Student: A phenylalanine sits on an exposed strand of our target, a virion structural protein. How does this 92-residue minibinder meet it?

The target: MANVFKLATKANVGVTTVGIYTAPLATTTTIIGITLANISGSGINVAVGITRATADDVSILKNVPIPQGSSLEFMNGNKLVLEATDTLTATSDVSASLDVSVTLLEMT

The starting binder: SPMNLKIETLNFVVWLDRREDGSLRLRAAFLDNPERQAEAHAGPGENYVAVERREGDEVLRVSAERKDGILEIEAEWRDDDEEQFLRMTIPQ

The predicted pose of the binder on its target:
């Protein structure tokens, strides 16, 4: 059994939903914190969710406005836990507008 | 400049309205009862406003603070064994 802290990042997230991080096989991952930065010249609306192979997708942040030059930090004191193959996703309503950083702990 | 924000999460909703004169209106509610809102105001020369909604063991505390050219909105929600924290940082 190993515990490894990691940073997962995705730059220039836009209107196509992208996977930020997928929990590897034989891995349970705790999401520690999510940072969302608006890198565009306008206000944006962002979504963060989890897609799962064996259950319904879950929204974490559904349609949250982030003004120009602004950022959002989100931390869940309850452990947000991804099982193997679960994927943390992000989307923005403006092309190439969102940088995402995720601090996480992988337990194998 | 004027600004109207609605920040909706899985458990709570926060509204922040900034008027042309720089005054702030801060509102907060639990997501499953958004009609029951806590509300507070800060005048143009005031730099801090906060609200709290409480219903049984469920607590939502929200504040907005402006300092050094930054408007910062913070929300802390908790229920029994669940807890969430959110911070939005807006340059002015």
């Amino acid at each position: 059994m190993a515990n490894v802290f990691k940073l997962a990042t995705k730059a220039n997230v836009g209107v196509t939903t992208v996977g930020i991080y997928t929990a590897p096989l034989a891995t349970t991952t705790t999401i520690i914190g999510i940072t969302l930065a608006n890198i565009s010249g306008s206000g944006i609306n962002v979504a963060v969710g989890i897609t799962r192979a064996t259950a319904d997708d879950v929204s974490i942040l559904k349609n949250v406005p982030i003004p120009q030059g602004s950022s959002l930090e989100f931390m869940n004191g309850n452990k947000l836990v991804l099982e193997a193959t679960d994927t943390l996703t992000a989307t923005s309503d403006v092309s190439a507008s969102l940088d995402v950083s995720v601090t996480l702990l992988e337990m194998t | 400049s004027p600004m109207n924000l609605k920040i909706e999460t899985l458990n709570f909703v926060v509204w922040l309205d900034r008027r042309e004169d720089g005054s702030l209106r801060l509102r907060a509610a639990f997501l499953d009862n958004p009609e029951r809102q806590a509300e507070a105001h800060a005048g143009p020369g005031e730099n801090y406003v906060a609200v709290e909604r409480r219903e049984g063991d469920e607590v939502l505390r929200v504040s907005a603070e402006r300092k050094d050219g930054i408007l910062e909105i913070e929300a802390e929600w908790r229920d029994d064994d669940e807890e969430q924290f959110l911070r939005m940082t807006i340059p002015q």

Tutor: Every structure and binding effect we discuss is computed, not measured. That residue is target F74, and binder Q84 and L86 rest against it. They belong to the binder's eighth strand, which pairs backbone to backbone with target S71, E73, M75 and G77. Elsewhere, binder L5 lies against target P65 and P67, and binder L10 against target S59 and I60.

Student: Is the binder swap K6M harmful or helpful to the complex?

Tutor: Neither; it is predicted to be roughly neutral. In the binder's first strand, lysine and methionine both just graze target P65, so there seems little to gain or lose. The starting design remains the running best.

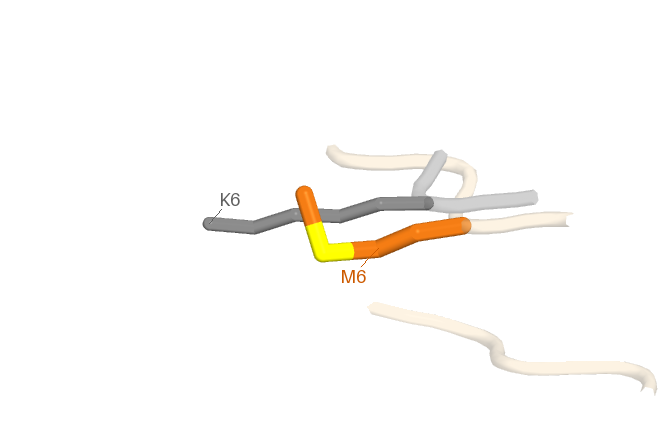
K6M is shown with the old side chain gray and the new one orange; target residues, blue in close-ups, are too distant to appear here. The close-ups each come from a single predicted structure, whose polar contacts are dashed; a bond that most other predictions lack is treated as absent in the text.

Student: Would the L86P mutant improve on the running best?

Tutor: No, it is a large predicted setback. Leucine in the eighth strand touches target L72 and F74, while proline keeps only F74. Proline also lacks a backbone NH and fits strands poorly, so it may strain the pairing as well as remove hydrophobic contact.

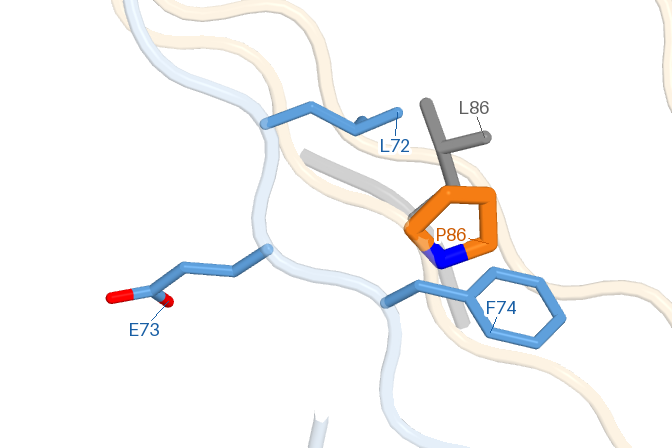
L86P is shown with target L72, E73 and F74.

Student: Imagine changing only D81E. How would the affinity compare?

Tutor: Predicted affinity is roughly unchanged. The aspartate, in a binder loop, brushes target N78, and the glutamate mutant forms a hydrogen bond with it involving the backbone. The charge is the same, and the new bond apparently adds little. D81 stays.

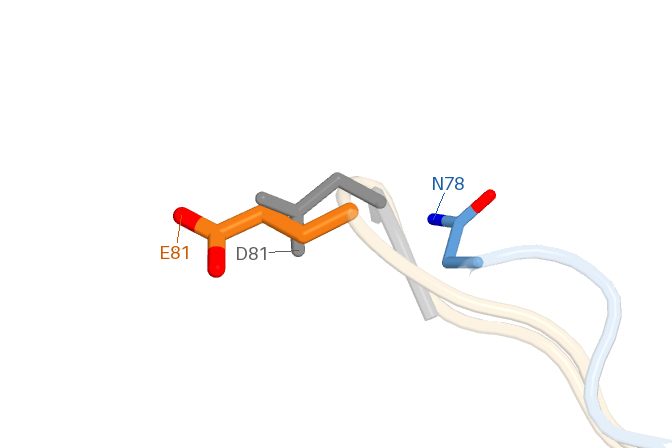
D81E is shown beside target N78.

Student: Does K6H improve binding, or is it a liability?

Tutor: Neither; the prediction is neutral. Histidine skims target N63 and V64 as well as P65, without settling against any of them. Like methionine, it suggests this position is peripheral, and lysine stays.

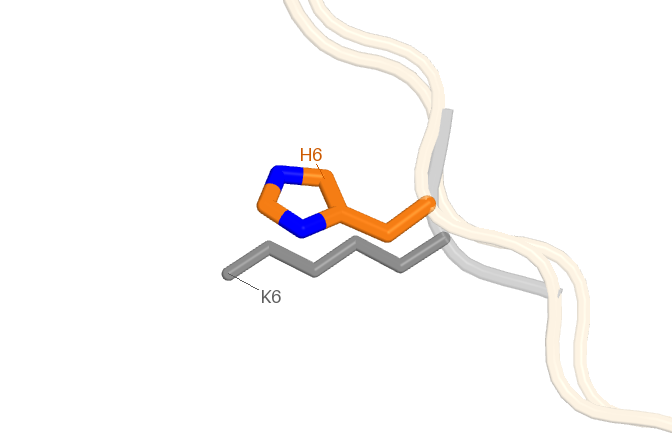
K6H is shown with no target residue near enough to draw.

Student: Compare L31E with the running best: which binds more tightly?

Tutor: The L31E mutant, by prediction, so it becomes the running best. Leucine in this binder loop has no lasting contact with the target, whereas glutamate forms a salt bridge with target K62. Binder E8 also comes to lie against that lysine. Giving its positive charge a negative partner probably explains the gain.

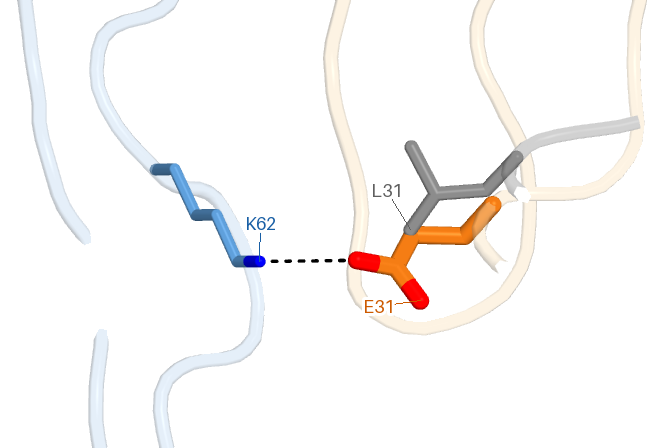
L31E is shown with target K62.

Student: What is the expected binding outcome of M88N?

Tutor: Binding is expected to fall sharply. Both side chains sit against target L72 from the eighth strand, but asparagine is shorter and polar, probably a poor match for a hydrophobic neighbor. Farther along the strand, binder Q84 also loses a hydrogen bond to target N76.

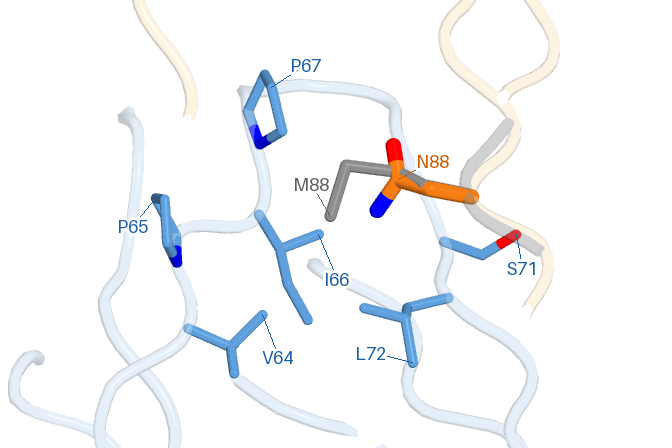
M88N is shown among target residues including V64, I66, P67 and L72.

Student: Is D81Y harmful or helpful?

Tutor: Harmful, the prediction says. In the current running best, binder D81 lies against target K79 and forms a salt bridge with it. Tyrosine still touches K79 and adds a backbone hydrogen bond, but cannot pair charges. Since glutamate is tolerated in the earlier design, negative charge seems the useful feature.

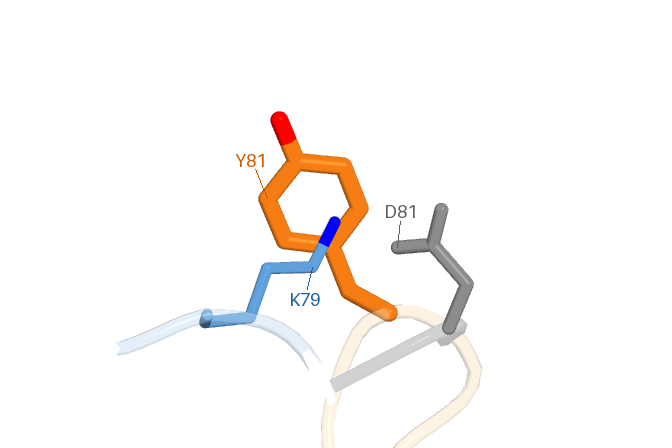
D81Y is shown beside target K79.

Student: Would moving to M3L improve our binder?

Tutor: Yes, it is a predicted improvement, and it joins L31E in the running best. Methionine and leucine, early in the first strand, both make only glancing contact with target P67. The contacts don't explain this gain.

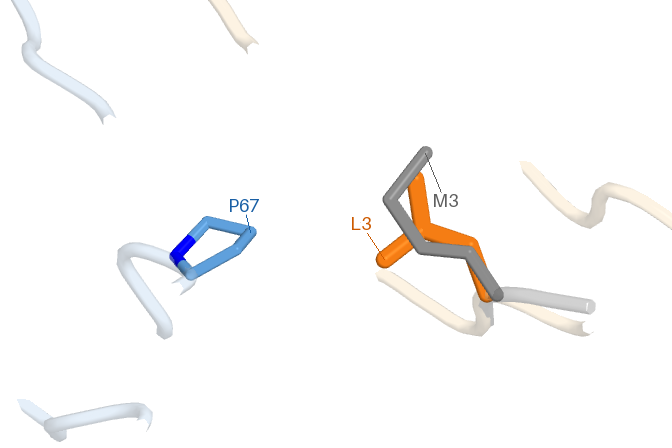
M3L is shown with target P67.

Student: Suppose a mutant differs from that running best only by E31H. How does its affinity compare?

Tutor: Its computed affinity is lower. Histidine hardly reaches target K62, and the salt bridge disappears. So do the backbone hydrogen bonds from binder E8 to target K62 and from binder L10 to target I60, although L10 picks up contact with target S59. The glutamate may help hold that whole stretch in place.

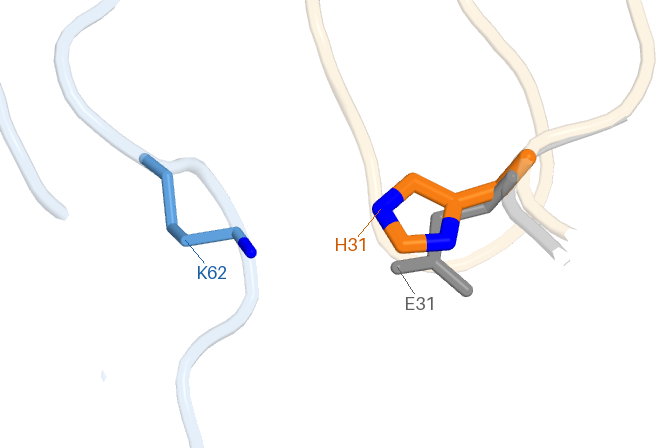
E31H is shown beside target K62.

Student: Is Q84N an improvement or a liability?

Tutor: A predicted liability. Glutamine in the eighth strand rests on target F74 and hydrogen-bonds to target N76. Asparagine keeps the F74 contact but loses the bond. It offers the same amide on a chain one carbon shorter, so reach is the likely problem.

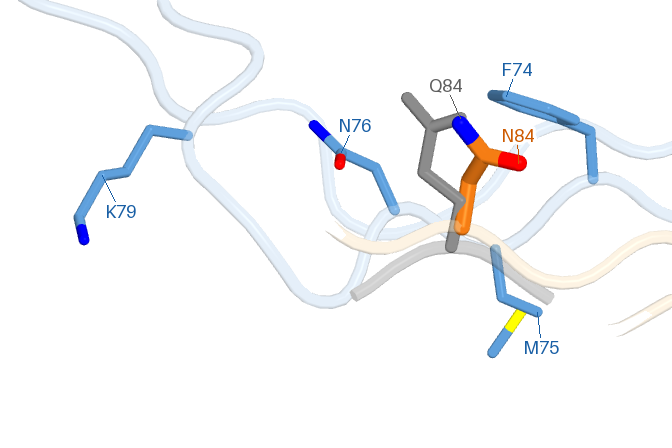
Q84N is shown with target F74, M75, N76 and K79.

Student: Which binds more tightly, P91L or the running best?

Tutor: The running best, as modelled. Proline, at the end of the eighth strand, fits against target G69 and S70, while leucine touches only G69. The compact, rigid ring may suit this target loop better than a flexible side chain does.

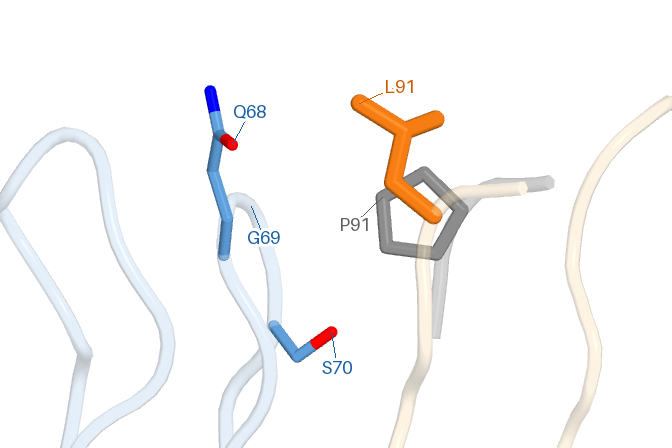
P91L is shown with target Q68, G69 and S70.

Student: What should we expect from N11W?

Tutor: Binding is expected to stay about the same. Asparagine in this binder loop makes no consistent target contact, and tryptophan reaches target I60 and F74. That looks attractive, but the contacts don't reveal why it brings no benefit. N11 stays.

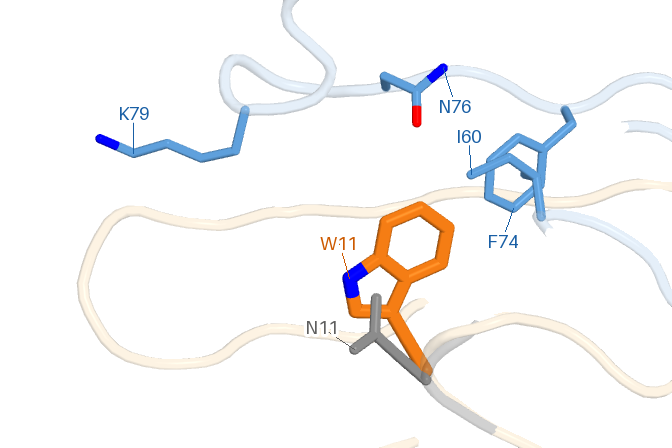
N11W is shown with target I60, F74, N76 and K79.

Student: Does P91Q harm or help the complex?

Tutor: It is predicted to harm it greatly. Like leucine, glutamine keeps target G69 and loses S70, and a new salt bridge between binder E8 and target K62 doesn't rescue it. Both swaps point toward proline's shape, and glutamine's polarity may add to the cost.

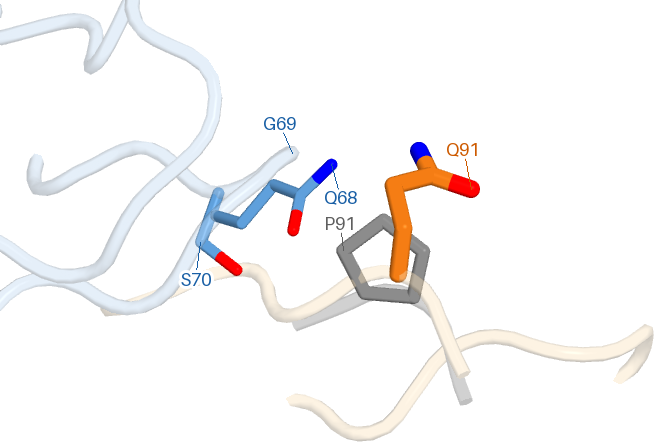
P91Q is shown beside target Q68, G69 and S70.

Student: Would E8Y be a step up from the running best?

Tutor: No, the computed setback is large. Tyrosine in the first strand still lies against target K62, but the backbone hydrogen bond to it is gone. Binder L10 also loses its backbone bond to target I60, and binder E82 its contact with target K79. A bulky, uncharged ring may shift the binder enough to disturb the pairing.

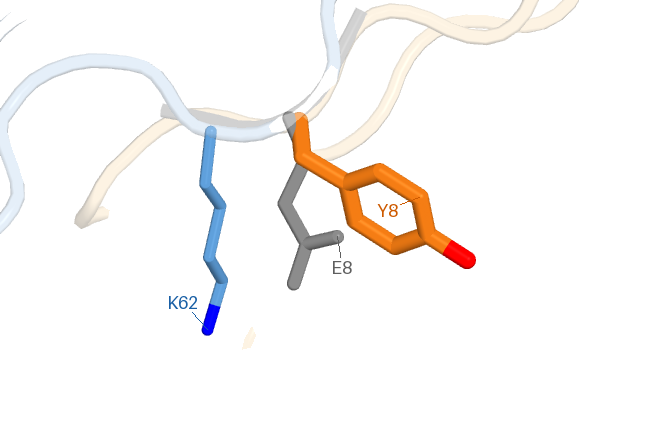
E8Y is shown with target K62.

Student: If E31W is the only difference, how does affinity compare?

Tutor: It is predicted to be lower than for the running best. Tryptophan repeats the histidine pattern: the salt bridge to target K62 gives way to a faint touch, binder E8 and L10 lose their backbone bonds, and L10 gains contact with target S59. Leucine, histidine and tryptophan all trail glutamate, which suggests charge matters more here than size.

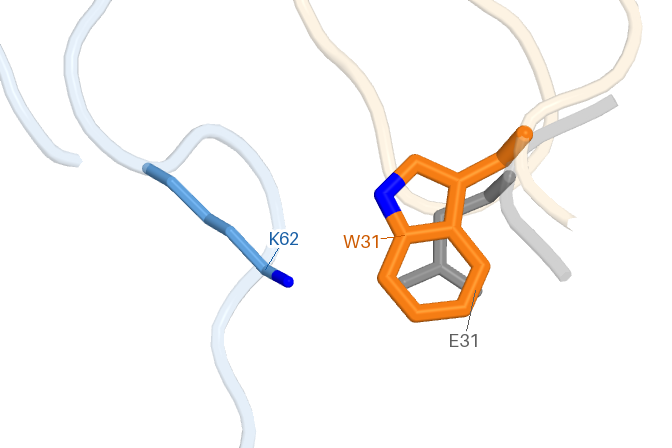
E31W is shown beside target K62.

Student: Does L10M improve binding, or is it a liability?

Tutor: It improves predicted binding and is carried forward. In this binder loop, methionine keeps leucine's backbone hydrogen bond and packing with target I60, and also reaches target L80. Its longer, unbranched chain probably extends the hydrophobic contact without upsetting the backbone.

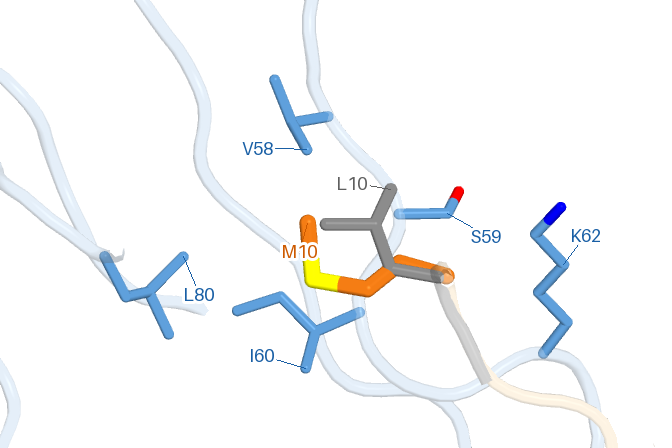
L10M is shown with target V58, S59, I60, K62 and L80.

Student: Which design is best overall?

Tutor: M3L+L10M+L31E, which is predicted to be far better than the start, with a confidently modelled interface.

Its sequence: SPLNLKIETMNFVVWLDRREDGSLRLRAAFEDNPERQAEAHAGPGENYVAVERREGDEVLRVSAERKDGILEIEAEWRDDDEEQFLRMTIPQ

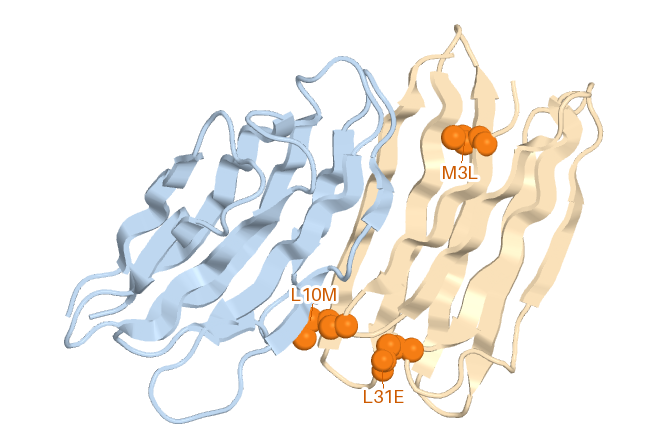
The whole final complex is shown with the target pale blue, the binder pale orange and the side chains of M3L+L10M+L31E as orange spheres.

Student: So what does this target want from a binder?

Tutor: The predictions favor a strand paired along target S71 to G77. On it, they favor hydrophobic binder L86 and M88 against the target's L72 and F74 patch, a glutamine at 84 long enough to reach target N76, and proline at 91 against target G69 and S70.

They also favor backbone pairing from binder E8 and M10 to target K62 and I60, with methionine reaching target L80. Acidic side chains suit the target's lysines: binder E31 for K62, and binder D81 for K79. Leucine is preferred at binder position 3 for unclear reasons, while the swaps at 6 and 11 make little difference.

In the binder, the predictions argue against proline at 86, a short polar residue at 88, a shorter amide at 84, replacing P91, and trading the acids at 8, 31 or 81 for aromatic rings.